# An antibody Fv against a CENP-V/GFA domain

The starting design is an antibody Fv that sits across the strands and a short helix of a CENP-V/GFA domain-containing protein from Hyphomicrobiales. All structures and binding outcomes here are predicted, not measured.

Target: MRIRTGSCLCGAVGYRVEGEPLRVGLCHCADCRKSSGSAFVFFAVWPRRAFSHSGEIATFAGRSFCPACGSRLFCLREDAAEIRLGSLDSPPTDLAGS

Starting design: VH: EVQLVESGGGLVQPGGSLRLSCAASGFSSGLTAAHWVRQAPGKGLEWVAYISYNGKNKYYADSVKGRFTISADTSKNTAYLQMNSLRAEDTAVYYCARNYDGGYETLFVLAYWGQGTLVTVSS VL: DIQMTQSPSSLSASVGDRVTITCRASQSINTFLAWYQQKPGKAPKLLIYSASSLQSGVPSRFSGSRSGTDFTLTISSLQPEDFATYYCQQYIDYPYTFGQGTKVEIK

Structure prediction before any mutation:
């Protein structure tokens, strides 16, 4: 079991998740494409109680990002935290084969 | 109101064993992640062990790894520290501490502390 | 392991003084830094989390700040009840680690 940390490009926002994700996925929907600027979003989901963040965030339609640099980081729900895996401090190579 | 009550401390000879308990009440989210932190006489704080809110993640300080085991009983909202092969340097007040966990917000700080239980390891 | 270097180890101050305690992390911990107060014979008490967020019930004379890996606890006007030992602690990764402590004594 391990901790994974992530951050925005400028370093003003950080987060941690503990343990293995509940699921890993790719999303090609229009909302994910437009909100990320990518052809898809590589994400994973942790229980909400395994997640914490620090620093000032802004949120649009549940999608949280750093207001200083614009990095898209996570989506928080009542029971889950969905992490944009590109925001992890270490490349998520161990999650790509799930 | 959150309350933490440690028990199980005492005098033990080197090589002996003790089991500490930390009973918790007042948490709205059920079982919360538990830590043990110790303080040797006249010294600073040393984190010892951790168990996550769901019991699946456990971590130990190197100084106790292989000798101490943290566990929890979710039905009693109680965490335990089984201490085996005790040494003189394990002499300390042992505090139970818990994360803040409101269900919708989790902080991994040591938000709540018990009053501590003294463990003395001496010949 | 992440080392937390705290300074000074002790200081003497008078009621009403501004007191500053510093803590340096050996590597980036972002803002996952807490400050605790401990009085003799008592358990530690959380003062500040996330480097600068004041815990509920803690007086506003306490504040925390961050510059990179350097963290500061400030007491703007020291009160008689503030004579205690203060610890910083990182909570970004296990093992959690504390600074060595700063004892604040009456002058």
């Amino acid at each position: 079991m391990r901790i994974r940390t992530g951050s925005c490009l400028c370093g003003a926002v950080g987060y941690r998740v503990e343990g293995e994700p509940l699921r890993v996925g790719l999303c090609h929907c229009a909302d994910c494409r437009k909100s990320s600027g990518s052809a898809f979003v590589f994400f994973a989901v942790w229980p909400r109680r395994a997640f914490s963040h620090s620093g000032e965030i802004a949120t649009f339609a549940g999608r949280s990002f750093c207001p200083a640099c614009g990095s898209r980081l996570f989506c928080l729900r009542e029971d889950a935290a969905e992490i944009r895996l590109g925001s992890l401090d270490s490349p998520p190579t161990d999650l790509a084969g799930s | 109101e959150v309350q933490l009550v440690e028990s199980g401390g005492g005098l033990v000879q080197p090589g002996g064993s003790l089991r500490l308990s930390c009973a918790a009440s007042g948490f709205s989210s059920g079982l919360t992640a538990a830590h043990w932190v110790r303080q040797a006489p006249g010294k600073g704080l040393e984190w010892v062990a951790y168990i996550s809110y769901n019991g699946k993640n456990k971590y130990y300080a190197d100084s106790v790894k292989g000798r101490f085991t943290i566990s929890a009983d979710t039905s009693k909202n109680t965490a335990y520290l089984q201490m085996n092969s005790l040494r003189a340097e394990d002499t300390a007040v042992y505090y139970c501490a818990r994360n803040y966990d409101g269900g919708y917000e989790t902080l991994f700080v040591l938000a709540y502390w018990g009053q501590g239980t003294l463990v003395t390891v001496s010949s | 392991d992440i080392q937390m270097t705290q300074s000074p180890s002790s200081l003497s101050a008078s009621v009403g003084d501004r007191v500053t305690i510093t803590c340096r992390a050996s590597q980036s911990i972002n803002t996952f830094l807490a400050w605790y107060q401990q009085k003799p014979g008592k358990a530690p008490k959380l003062l500040i989390y996330s480097a600068s967020s004041l815990q509920s019930g803690v007086p506003s004379r306490f504040s925390g700040s961050r510059s990179g890996t350097d963290f500061t606890l400030t007491i703007s006007s020291l009160q008689p009840e503030d004579f205690a030992t203060y610890y910083c602690q990182q909570y970004i990764d296990y093992p959690y680690t504390f600074g060595q402590g700063t004892k604040v004594e009456i002058k």

Numbering is sequential along each chain, and binder residues are marked VH or VL. At the helix, target R49 meets VH L31, Y53, D101 and T106. On the strands, VH F108 and VL F32 lie against target R16 and its neighbours, while VH Y50 and VL Y91, Y94 and Y96 supply hydrogen bonds to the target's R16/E18 pair. Each mutant is compared with the reference, the best design so far.

## Around target E18 and R16

Problem: VH S52, in CDR-H2, grazes target E18. Is VH S52->D an upgrade for predicted binding?

Solution: No, it is a large downgrade, with no reliable pose. The added carboxylate probably repels the target's glutamate.

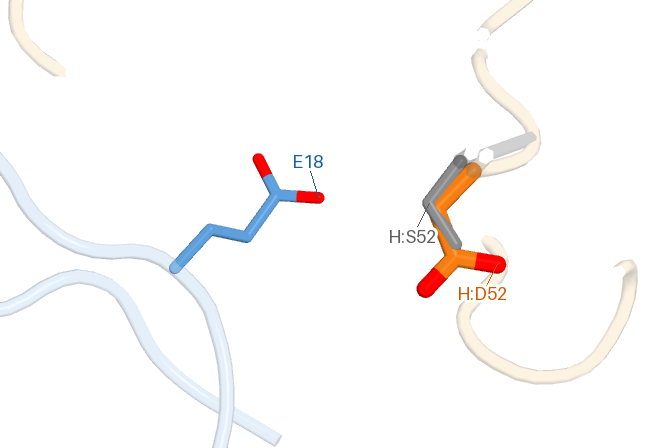
VH S52->D overlaid on the reference pose near target E18, with the old side chain gray, the new one orange and the target blue. In every panel, a dashed line is a polar contact in that particular model; the text counts only contacts that most of the models share.

Problem: VH Y104 hydrogen-bonds to target R48 and E78, VL D93 brushes target I3, and VL Y96 hydrogen-bonds to target R16. What happens to affinity with VH Y104->N + VL D93->E + VL Y96->R?

Solution: Predicted affinity falls sharply, and the binder's placement is uncertain. Lost aromatic packing or an arginine facing target R16 could be responsible, but no mutation is isolated.

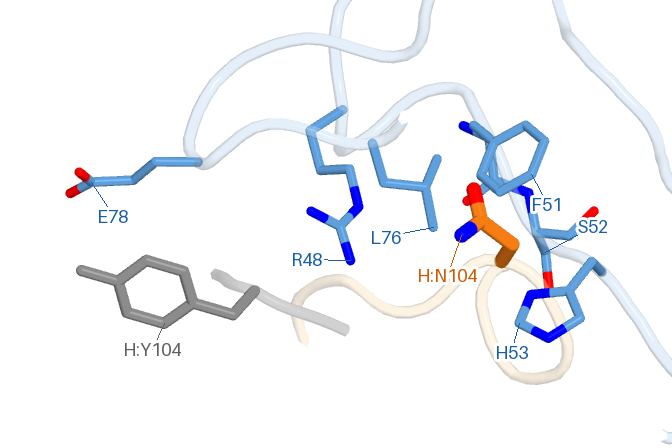
VH Y104->N overlaid on the reference pose near target R48, F51 and E78.

Problem: VH Y59 skims target R2 and E18, while VL D93 and Y96 meet target I3 and R16, respectively. Suppose VH Y59->P + VL D93->N + VL Y96->T were present. Would this be a poorer binder?

Solution: Yes, a far poorer one is predicted, without a dependable pose. Proline may distort CDR-H2, and threonine may be too short to reach target R16.

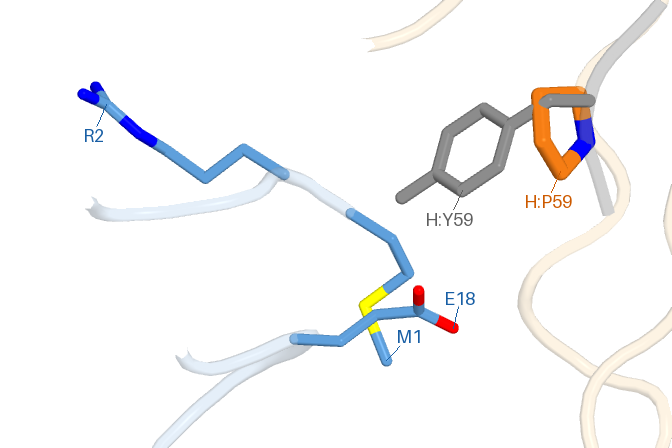
VH Y59->P overlaid on the reference pose near target M1, R2 and E18.

Problem: VH Y53 rests against target R49, while VH S52 and Y59 lightly touch target E18. Is VH S52->P + VH Y53->I + VH Y59->F an upgrade?

Solution: No, it is a predicted downgrade, and no clear pose emerges. Stripping these hydroxyls and adding proline may alter both the polarity and the shape of CDR-H2.

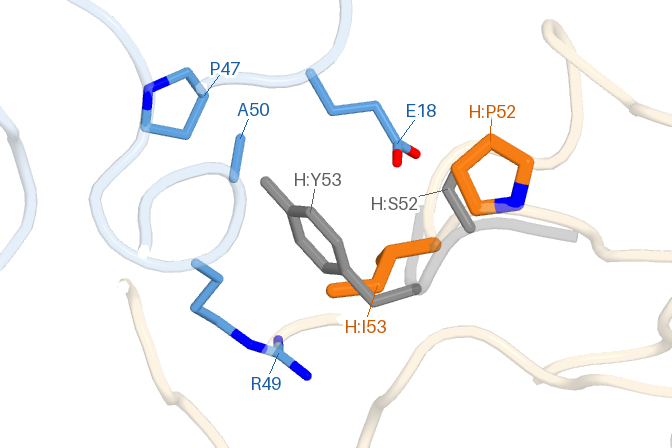
VH S52->P + VH Y53->I overlaid on the reference pose near target E18 and R49.

## The target's N-terminal strands

Problem: VL N30, in CDR-L1, sits loosely by target S7, G11, V13, G14 and S54. What happens to affinity with VL N30->H?

Solution: Predicted affinity rises, and this mutant becomes the reference. The histidine lies against target G14 and hydrogen-bonds to target D89. Its ring plausibly covers the backbone that glycine leaves exposed while offering a donor to the aspartate.

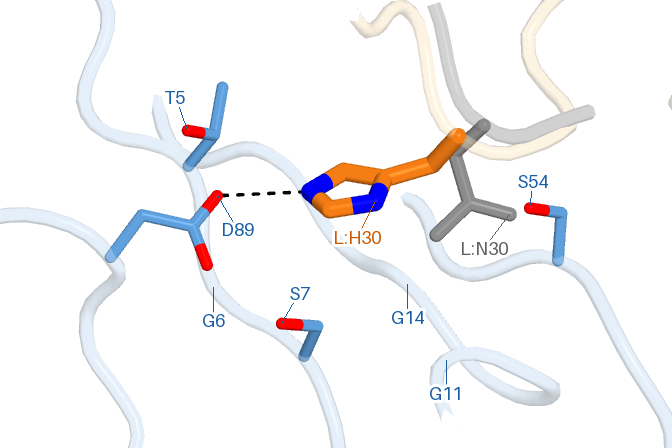
VL N30->H with target G6, G14 and D89.

Problem: VL Y94, in CDR-L3, leans on target I3 and hydrogen-bonds to target R16 and E18. Would VL Y94->R make a poorer binder?

Solution: Yes, a much poorer one in the prediction, with no trustworthy pose. Arginine might pair with target E18, but losing the ring and placing positive charge beside target R16 likely cost more.

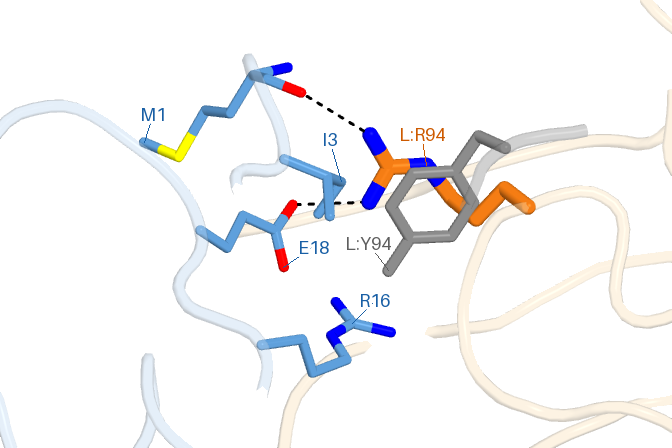
VL Y94->R with target I3, R16 and E18.

Problem: VH Y59 has only glancing contact with target R2 and E18. Is VH Y59->H an upgrade?

Solution: No, it is a steep predicted downgrade that leaves the pose unresolved. The tyrosine's faint contacts do not explain so large a loss.

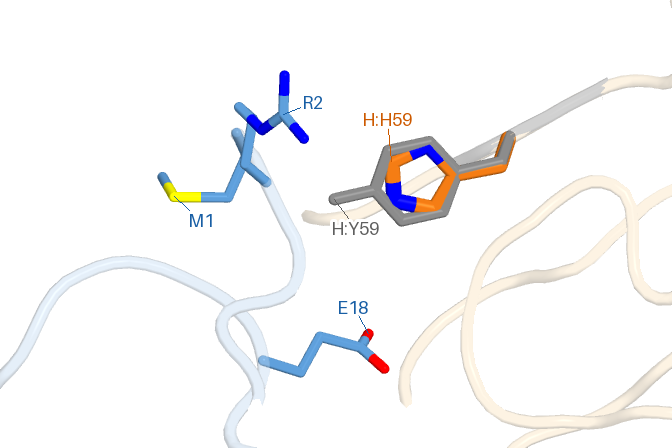
VH Y59->H overlaid on the reference pose near target M1, R2 and E18.

## The helix and its adjoining strand

Problem: VH G102, in CDR-H3, just reaches target R48. What happens to affinity with VH G102->S?

Solution: Computed affinity rises, and the mutation joins VL H30 in the reference. The serine makes no lasting target contact, so contacts do not explain the gain. It may restrain a flexible loop.

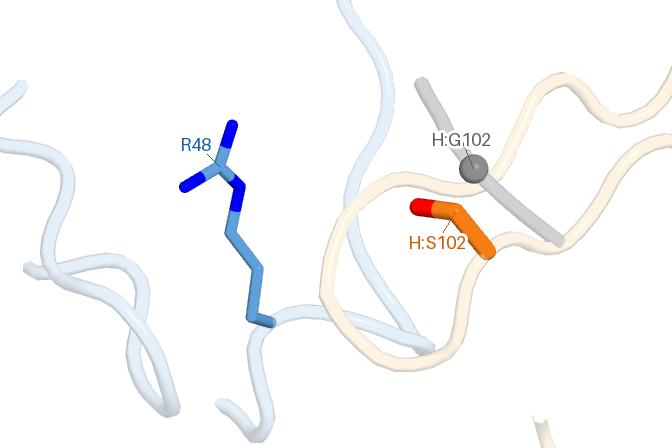
VH G102->S with target R48.

Problem: VH Y53 lies against target R49. Suppose VH Y53->L were present. Would this be a poorer binder?

Solution: Yes, a far poorer one is predicted, with uncertain placement. A flat aromatic ring probably suits the arginine better than a branched aliphatic group, consistent with the earlier isoleucine mutant.

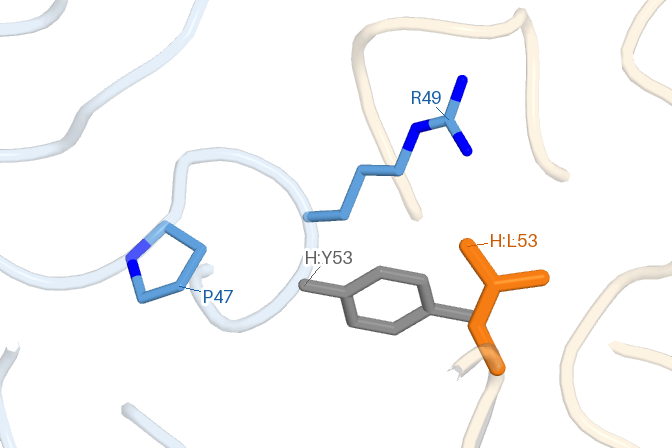
VH Y53->L with target P47 and R49.

Problem: VH F108, in CDR-H3, nestles among target R16, A50, F51 and S52. Is VH F108->E an upgrade?

Solution: No, it is a major predicted downgrade, without a credible pose. Glutamate likely sacrifices broad packing and puts a charge where water has little access.

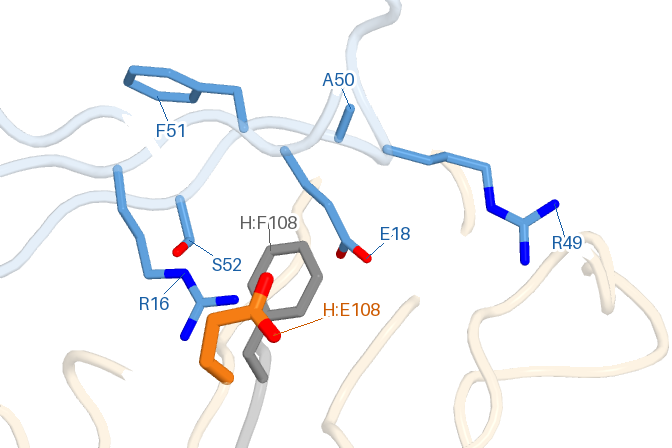
VH F108->E with target R16, A50, F51 and S52.

Problem: VH L31 makes a backbone hydrogen bond to target R49. VL T31 hydrogen-bonds to target S54, which VL S50 only brushes. What happens to affinity with VH L31->F + VL T31->S + VL S50->N?

Solution: Predicted affinity rises greatly, and all three mutations enter the reference. VH F31 keeps the backbone bond, and VL N50 settles against target S54 as VL S31 loosens. Target R49 also gains a backbone hydrogen bond from VH S29 and packing from VH D101. A closer fit at both sites may be the reason, though no single mutation can be credited.

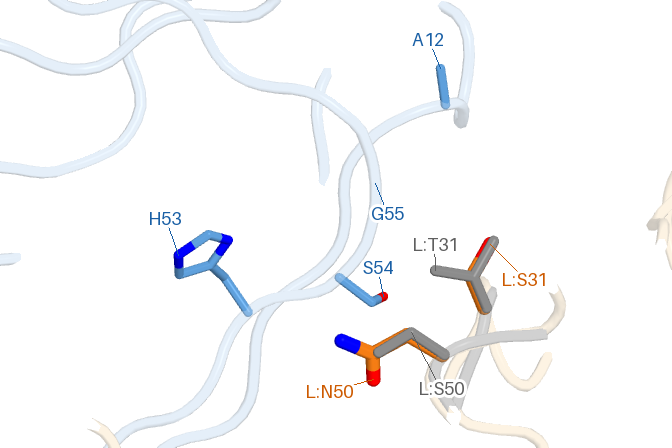
VL T31->S + VL S50->N with target A12, H53 and S54.

## CDR-H3 and the surrounding loops

Problem: VH T32 grazes target R49, and VH G103 grazes target R48, R49 and E78. VL D93 now forms a salt bridge with target R2 and rests on target I3. Would VH T32->R + VH G103->D + VL D93->N make a poorer binder?

Solution: Yes, a poorer one is predicted. VH R32 and D103 hardly engage the target, and VL N93 keeps the packing but loses the salt bridge. Contacts around VH Y104 rearrange, and VH S29 loses its bond. The missing charge pair may contribute.

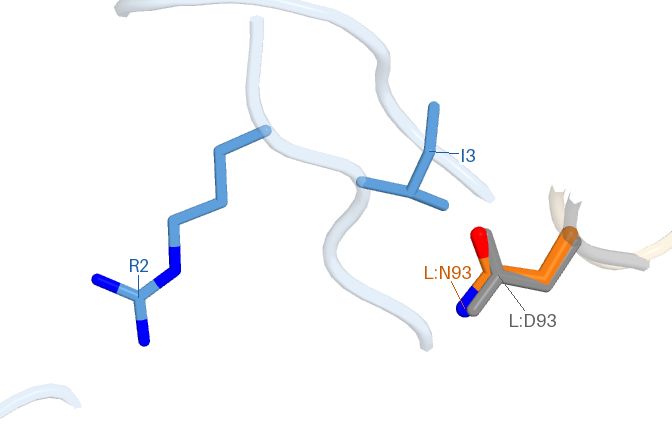
VL D93->N with target R2 and I3.

Problem: VH L107 skims target S52, VH F108 covers target R16 and A50 through S52, and VL D93 pairs with target R2. Is VH L107->E + VH F108->V + VL D93->Q an upgrade?

Solution: No, it is a large predicted downgrade. VH V108 misses target A50 and F51, VH E107 makes only faint contact, and VL Q93 forms no salt bridge. VL Y94 also loses its bond to target E18. The packing and polar losses probably add up.

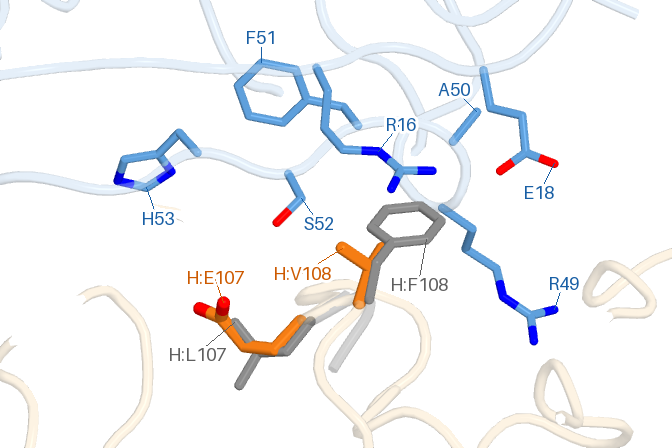
VH L107->E + VH F108->V with target R16, A50, F51, S52 and H53.

Problem: VH F31 has a backbone bond to target R49, VL S31 brushes target S54, and VL Y96 hydrogen-bonds to target R16. What happens to affinity with VH F31->D + VL S31->W + VL Y96->E?

Solution: Modelled affinity falls steeply, and the pose is unreliable. Acids near arginines look attractive, but the lost rings or crowding by tryptophan may outweigh any attraction.

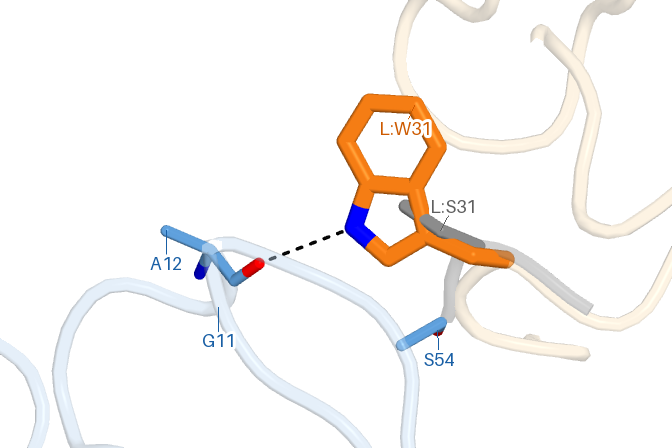
VL S31->W with target G11, A12 and S54.

Problem: VH N99, in CDR-H3, has no stable target contact. Suppose VH N99->D were present. Would this be a poorer binder?

Solution: No, it is predicted to be about as good, and the reference stays. The aspartate also lacks stable contact. Target R49 loses contacts with VH S29 and D101 but gains a backbone bond from VH S102, while VH E105 forms a salt bridge with target R48 and VH F108 reaches target E18. These exchanges seem to cancel.

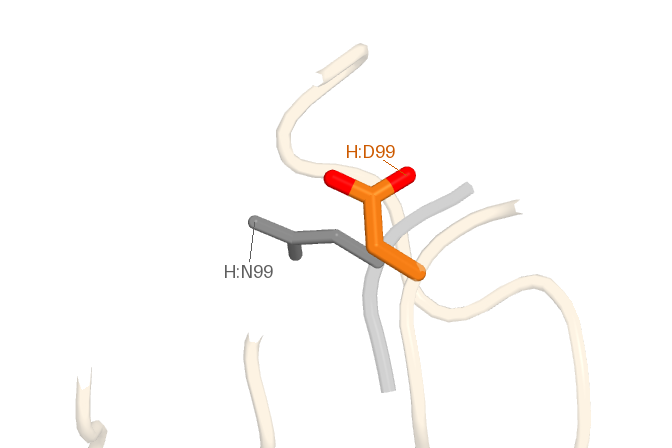
VH N99->D, with no target residue near enough to show.

Problem: VL H30 engages target G6, G14 and D89, VL S31 grazes target S54, and VL Y91 makes a backbone hydrogen bond to target R16. Is VL H30->N + VL S31->T + VL Y91->D an upgrade?

Solution: No, it is a severe predicted downgrade, with no settled pose. Undoing the helpful histidine likely contributes, and removing the tyrosine may unsettle CDR-L3.

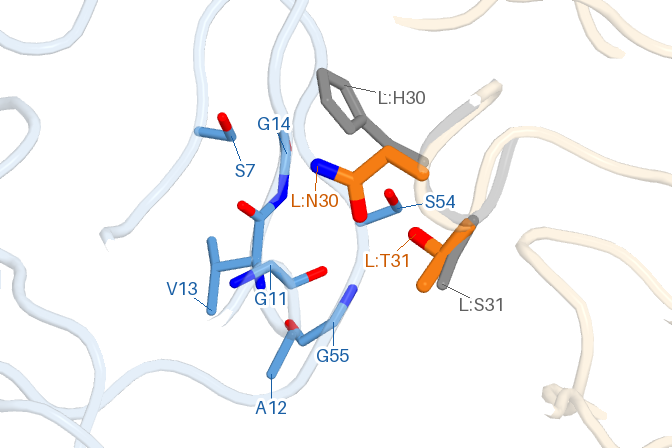
VL H30->N + VL S31->T overlaid on the reference pose near target S7, G14 and S54.

## The whole interface

The best design carries VH L31->F + VH G102->S + VL N30->H + VL T31->S + VL S50->N. It is predicted to bind far better than the start, with a confidently modelled interface.

Final design: VH: EVQLVESGGGLVQPGGSLRLSCAASGFSSGFTAAHWVRQAPGKGLEWVAYISYNGKNKYYADSVKGRFTISADTSKNTAYLQMNSLRAEDTAVYYCARNYDSGYETLFVLAYWGQGTLVTVSS VL: DIQMTQSPSSLSASVGDRVTITCRASQSIHSFLAWYQQKPGKAPKLLIYNASSLQSGVPSRFSGSRSGTDFTLTISSLQPEDFATYYCQQYIDYPYTFGQGTKVEIK

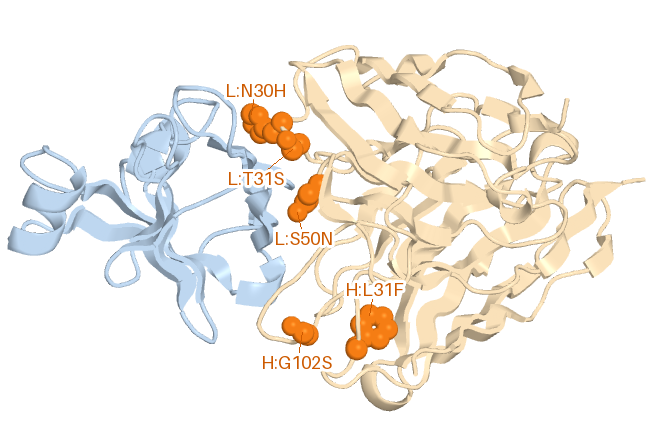
The final complex, with the target pale blue, the binder pale orange and the mutated side chains as orange spheres.

The predictions favor aromatic side chains around the target's arginines: VH F108 and VL Y94 at target R16, and VH Y53 at target R49. They also favor keeping VH Y59 and, on evidence from combined mutations only, VL Y96 and an acidic VL D93 facing target R2.

Predicted gains come from the edges: histidine at VL 30 beside target G14 and D89, serine at VH 102, and VH F31 with VL S31 and N50 as a set. The predictions argue against an acid at VH 52 beside target E18, and against trading the central aromatic rings for charged or aliphatic side chains.